Nanobody variants against a SET domain-containing protein

The target is a SET domain-containing protein: MYRPLPDGLTIKESNVQGLGLFATKDFDADIVLGIVHIQNKNFPHGYIRTALGAFYNHSEDPNCVNVKGFWHQLPVCYLKTIRTIKAGEELTAKYTLYKDFKE

The starting nanobody, numbered sequentially along its chain: QWQLVESGGGLVQAGGSLRLSCTASGFEFSDYDMGWYRQTAGNEREWVALINFLGGPAYADSVKGRFTISRDNAKNTVYLQMNSLKPEDTAVYYCTAFRYDGPIRRLTTYWGQGTPVTVSS

Co-folded model of the target and the binder:
Amino acid sequence: MYRPLPDGLTIKESNVQGLGLFATKDFDADIVLGIVHIQNKNFPHGYIRTALGAFYNHSEDPNCVNVKGFWHQLPVCYLKTIRTIKAGEELTAKYTLYKDFKE
Amino acid sequence: QWQLVESGGGLVQAGGSLRLSCTASGFEFSDYDMGWYRQTAGNEREWVALINFLGGPAYADSVKGRFTISRDNAKNTVYLQMNSLKPEDTAVYYCTAFRYDGPIRRLTTYWGQGTPVTVSS
Repeated sequence: MYRPLPDGLTIKESNVQGLGLFATKDFDADIVLGIVHIQNKNFPHGYIRTALGAFYNHSEDPNCVNVKGFWHQLPVCYLKTIRTIKAGEELTAKYTLYKDFKE
Repeated sequence: QWQLVESGGGLVQAGGSLRLSCTASGFEFSDYDMGWYRQTAGNEREWVALINFLGGPAYADSVKGRFTISRDNAKNTVYLQMNSLKPEDTAVYYCTAFRYDGPIRRLTTYWGQGTPVTVSS
């Protein structure tokens, strides 16, 4: 079955702004939710943004973090929980790579 | 049981060079991706460079062309050669080892204690 987002995640209207990324199940701390962007010099700002990367909102007190890593040999950025997340919570991270958030 | 020990930090003039080393023990080094982060007082840790277990590197834009990451699996050691150093490179540099286990969605991550680097103008 095709899933545009990793299991346990959905997109809903955010209480803060626009659409947001939400948990549909509980997650422990330190769980990789998925890839938010893939490094690629041929794209604007040097990366390709994934569907997951397009929908999480910024927070100064986030429950997730962006972590650089590899998917196989491909340089990527993961979204990872930094605390226990309950179903229904909005998932947020501090935007660390860019400020001029281009659409 | 695992250990990451950084060395090679110190004081250097702007334009100079340093080579950082990080020696690992307590896990199978050849199975892990390695990397370097840095941190200034009052700020979050900032990515510097990564190297996958097959030796493929990746760099932050701020260090491309000046820093080179490499690894020696026989010595369980990752290196960061830092050339053309600038005062803004001043930070505590942390070695990291990490391995993603996709089936359980866990990123095992080990961190060293850090080695300070000061670049004077």

All structures and binding outcomes here come from computational prediction, not from measurement.

Design 1. Per the prediction, G102E appears to boost binding over the starting nanobody. The glycine, in CDR3, makes no consistent contact, whereas glutamate reaches far enough to hydrogen bond with target W71. Binder N52 also comes to rest against target Q73. These added contacts plausibly explain the gain, and G102E becomes the parent.

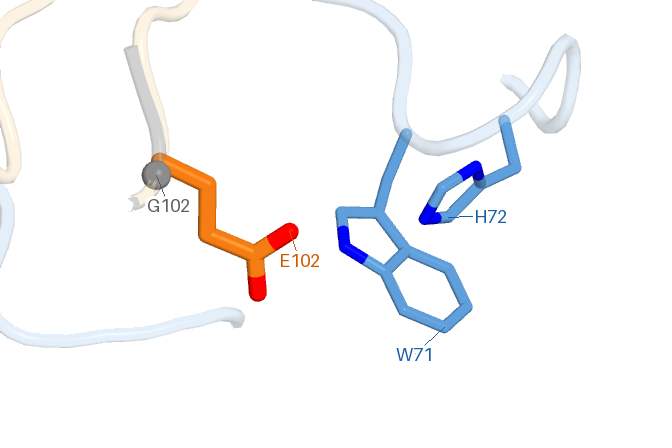
G102E beside target W71 and H72, with the old side chain in gray, the new one in orange and target residues in blue. In every panel, a dashed line is a polar contact in that particular model; only those that persist from model to model count as bonds in the text.

Design 2. The F98R variant shows far poorer predicted binding than the parent. This CDR3 phenylalanine lies against target G69 and F70. Arginine leaves that patch to touch target V67 and hydrogen bond with the K68 backbone. Binder L107 picks up target V32, while binder N52 loses target Q73. The new contacts apparently cannot replace the phenyl ring's fit on this strand, so F98 stays.

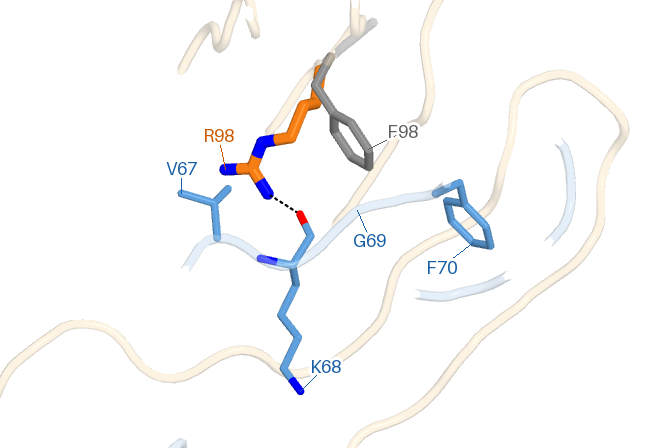
F98R with target V67, K68, G69 and F70.

Design 3. N52I in the binder is expected to lower affinity for the target sharply. In the parent, this CDR2 asparagine sits against target F70 and Q73. The variant cannot be placed reliably, so there are no new contacts to interpret. A branched, nonpolar side chain may fit badly here, but that is a guess. N52 stays.

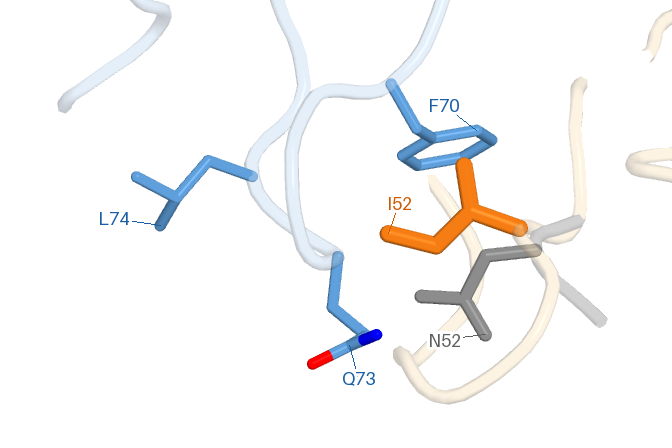
N52I laid onto the parent's pose, with target F70, Q73 and L74.

Design 4. Should G56A be adopted, the target is predicted to be held more weakly. Glycine and alanine alike only graze target F70 from CDR2, and binder N52 slips off target Q73. The contacts explain little; perhaps the loop needs glycine's backbone freedom. The edit is dropped.

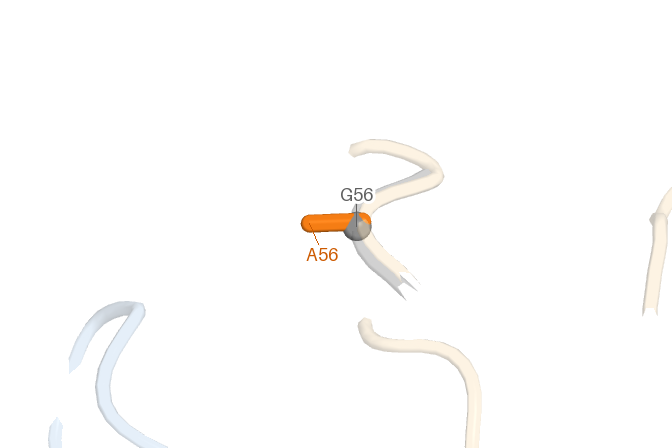
G56A, with no target residue close enough to draw.

Design 5. The binder with D33I should, by prediction, bind far less avidly than the parent. Either side chain at this CDR1 position touches target F70, but the surroundings change. Binder F98 loses target F70, and binder E102 loses its hydrogen bond to target W71. Binder N52 trades packing for a hydrogen bond at target Q73, and binder L107 gains target V32. Isoleucine looks a natural partner for an aromatic ring, yet it may disturb how other residues reach that ring. D33 stays.

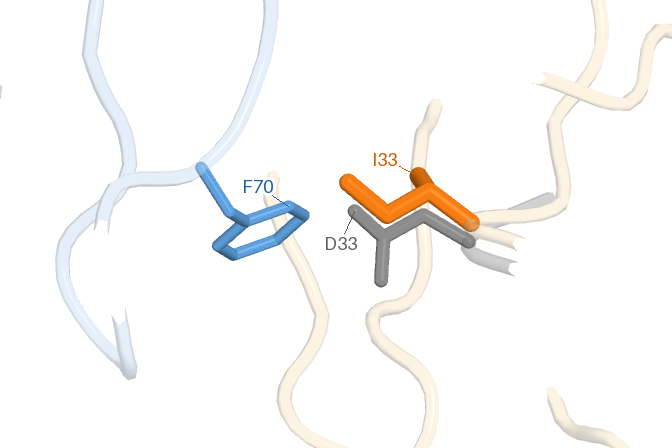
D33I next to target F70.

Design 6. In the event of I104W, predicted affinity decreases. This CDR3 position only brushes target I31, with either isoleucine or tryptophan, and binder N52 loses contact with target Q73. The extra bulk adds no interface, though the contacts give no clear cause for the drop. The parent is unchanged.

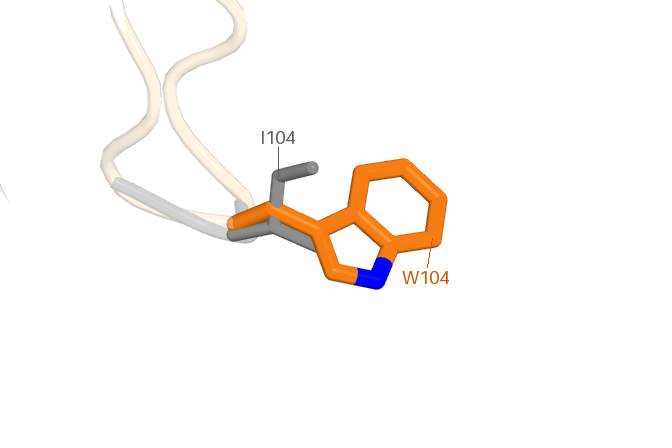
I104W, with no target residue near enough to appear.

Design 7. Per the modelling, L107F appears to be neutral. Leucine in CDR3 touches target V67, and phenylalanine extends that to V32 and Y78. Meanwhile, binder N52 leaves target Q73, and hydrogen bonds disappear from binder E102 to target W71 and from binder R105 to the target L33 backbone. Gains and losses may cancel, and the parent keeps leucine.

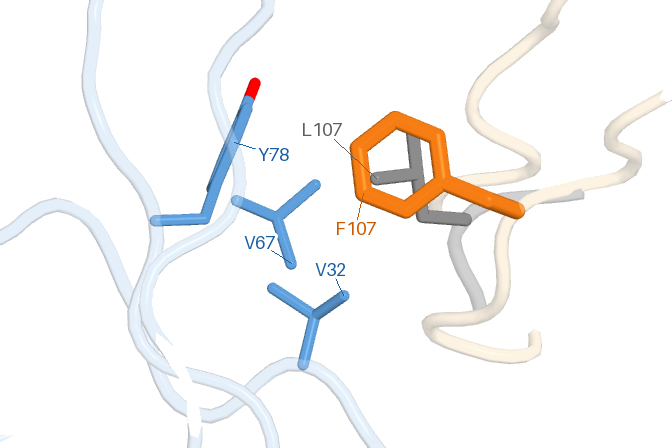
L107F among target V32, V67 and Y78.

Design 8. The F98W variant shows much poorer computed binding. Tryptophan still covers target G69 and F70, but the nanobody shifts on the target. Binder W47 and L50 leave target K68, which binder Y37 now touches. W47 moves to target P75, and binder N52 loses target Q73. Taken with F98R, this suggests that the site needs phenylalanine's size as well as its aromatic character, and F98 is retained.

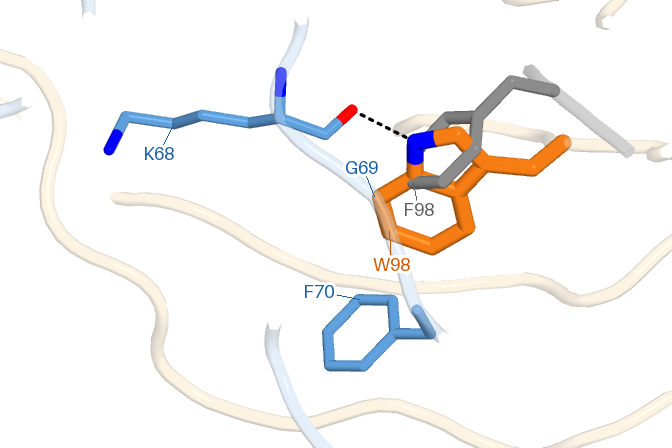
F98W with target K68, G69 and F70.

Design 9. R106K in the binder is expected to leave affinity essentially intact. The CDR3 arginine forms a salt bridge with target D30, hydrogen bonds to the A29 and D30 backbone, and leans on I31. Lysine keeps only the D30 interactions, at no apparent cost, and is not carried forward. Binder N52 loses target Q73 here too, so that loss alone is a weak explanation for the earlier declines.

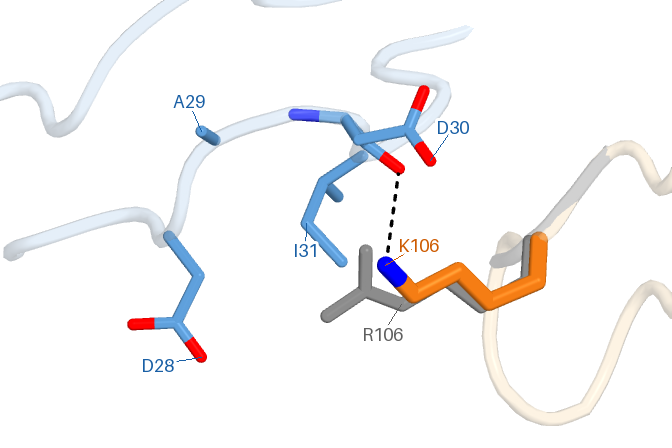
R106K beside target D28, A29, D30 and I31.

Design 10. Should F53T be adopted, the target is predicted to be held more tightly. The CDR2 phenylalanine hardly reaches target Q73, whereas threonine hydrogen bonds to it, and binder N52 gains a hydrogen bond to the same residue. A small polar side chain probably suits this loop glutamine better than a nonpolar ring does. F53T joins G102E in the parent.

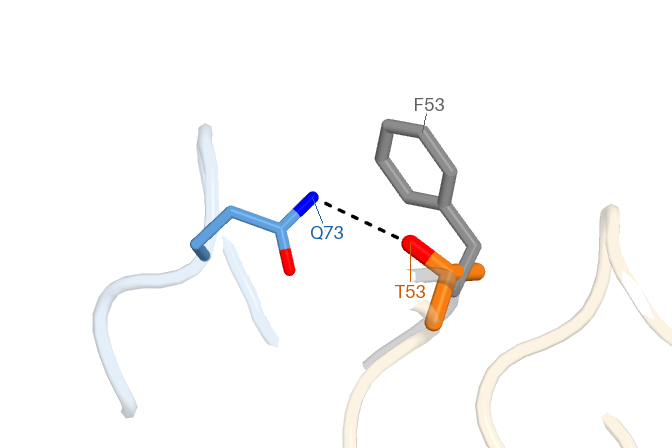
F53T next to target Q73.

Design 11. The binder with A58W is predicted to bind more avidly than the parent. Alanine, in CDR2, touches only target P75. Tryptophan spreads across target Q39, K68, F70, P75 and V76, although binder L50 loses target G69. The broad ring likely helps by covering surface that a methyl group cannot reach. The parent is now G102E+F53T+A58W.

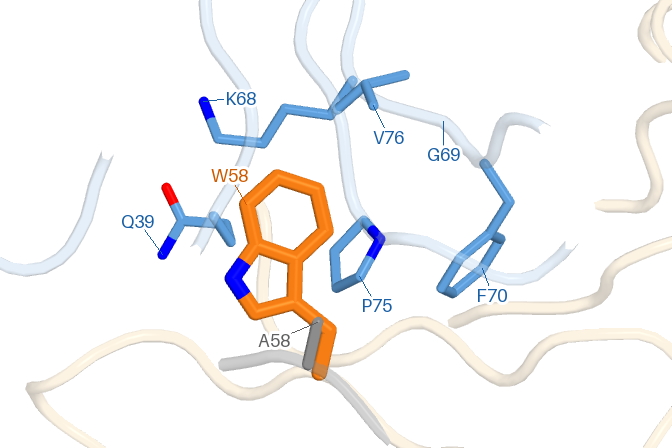
A58W among target Q39, K68, F70, P75 and V76.

Design 12. In the event of W58L, computed affinity decreases. Leucine retains only target P75, much as alanine does, and binder N52 loses a hydrogen bond to target Q73. Being hydrophobic seems insufficient here without tryptophan's reach, so W58 stays.

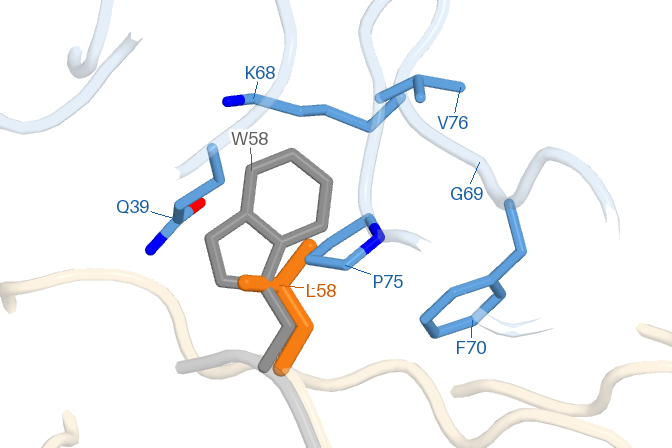
W58L with target Q39, K68, F70, P75 and V76.

Design 13. Per the prediction, R105K appears to be neutral. Lysine gives up the CDR3 arginine's side-chain hydrogen bonds to the target V32 and L33 backbone, along with its contact with I31. It also avoids the close approach to positively charged target K25, which may offset those losses. The main-chain hydrogen bond with target V32 survives, and the parent keeps arginine.

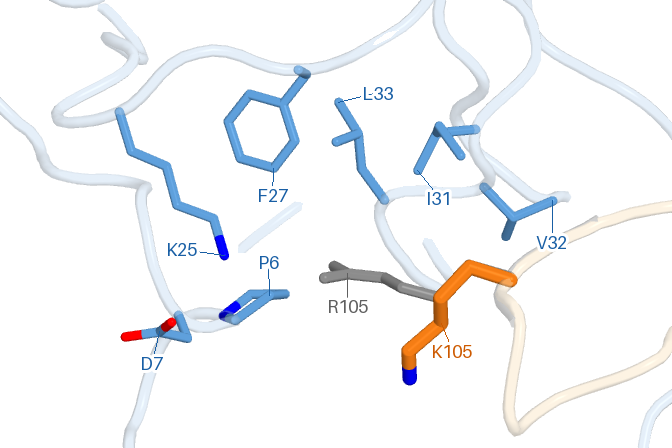
R105K near target K25, I31, V32 and L33.

Design 14. The R106I variant shows roughly unchanged predicted binding. Isoleucine only skims target I31, with no salt bridge to D30 or hydrogen bonds to the A29 and D30 backbone. Binder R105 also loses a hydrogen bond to target V32 and its closeness to target K25. Together with R106K, this suggests that the polar contacts of R106 contribute little overall, perhaps because water competes for them. The edit is not kept.

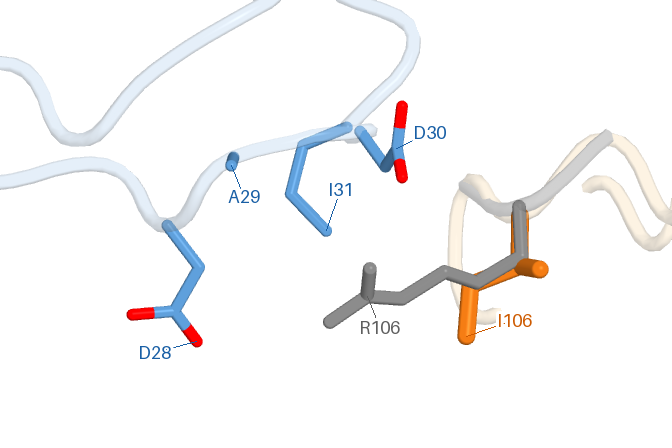
R106I beside target D28, A29, D30 and I31.

Design 15. D33I, now in the parent carrying G102E+F53T+A58W, is expected to lower affinity for the target. Both side chains again touch target F70, and binder L107 again gains target V32. As in design 5, binder F98 loses target F70 and binder E102 loses its bond to target W71. The penalty is less severe here, but the repeated losses suggest that aspartate supports these CDR3 contacts. D33 stays.

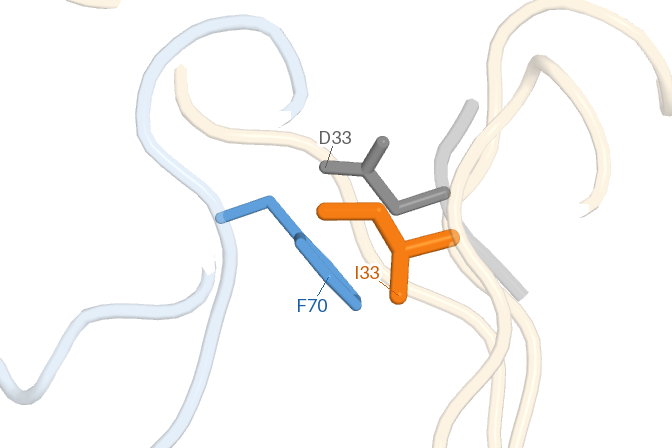
D33I with target F70.

Design 16. Should L50E be adopted, the target is predicted to be held more weakly. The CDR2 leucine rests on target K68 and F70. Glutamate keeps only F70 and forms no salt bridge with K68 despite the opposite charge, while binder N52 loses a hydrogen bond to target Q73. The lysine probably serves as a packing surface here, which would favor leucine. The edit is dropped.

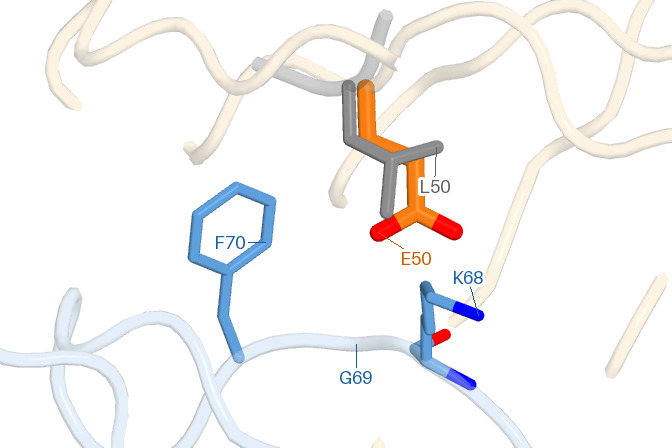
L50E with target K68, G69 and F70.

The best design overall is G102E+F53T+A58W, from design 11. It is predicted to bind far better than the start, and its interface is modelled with confidence.

Its sequence: QWQLVESGGGLVQAGGSLRLSCTASGFEFSDYDMGWYRQTAGNEREWVALINTLGGPWYADSVKGRFTISRDNAKNTVYLQMNSLKPEDTAVYYCTAFRYDEPIRRLTTYWGQGTPVTVSS

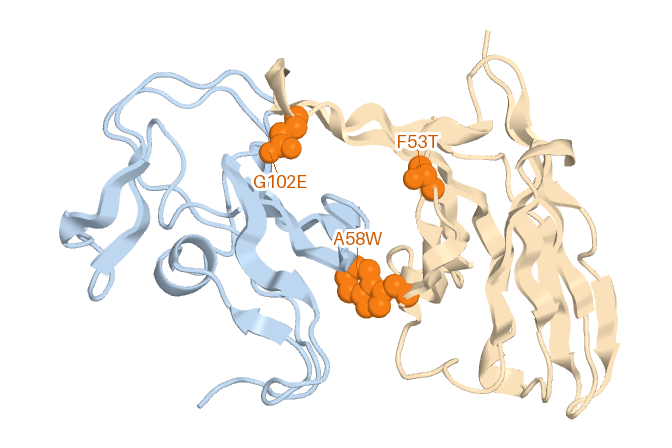
The whole final complex, with the target in pale blue, the binder in pale orange and the side chains of G102E+F53T+A58W as orange spheres.

The predictions favor a binder that fits closely around the target strand from K68 to W71, especially F70. On the binder, that means phenylalanine at 98, a broad tryptophan at 58, nonpolar leucine at 50 and aspartate at 33. They also favor polar partners nearby: binder N52 and T53 for target Q73, and binder E102 for target W71. Binder positions 105 to 107 tolerate the substitutions tried, even the loss of the salt bridge to target D30. The changes to avoid, by these predictions, are arginine or tryptophan at 98, isoleucine at 33 or 52, glutamate at 50, a smaller side chain at 58, and added bulk at 56 or 104, where it gains no contact.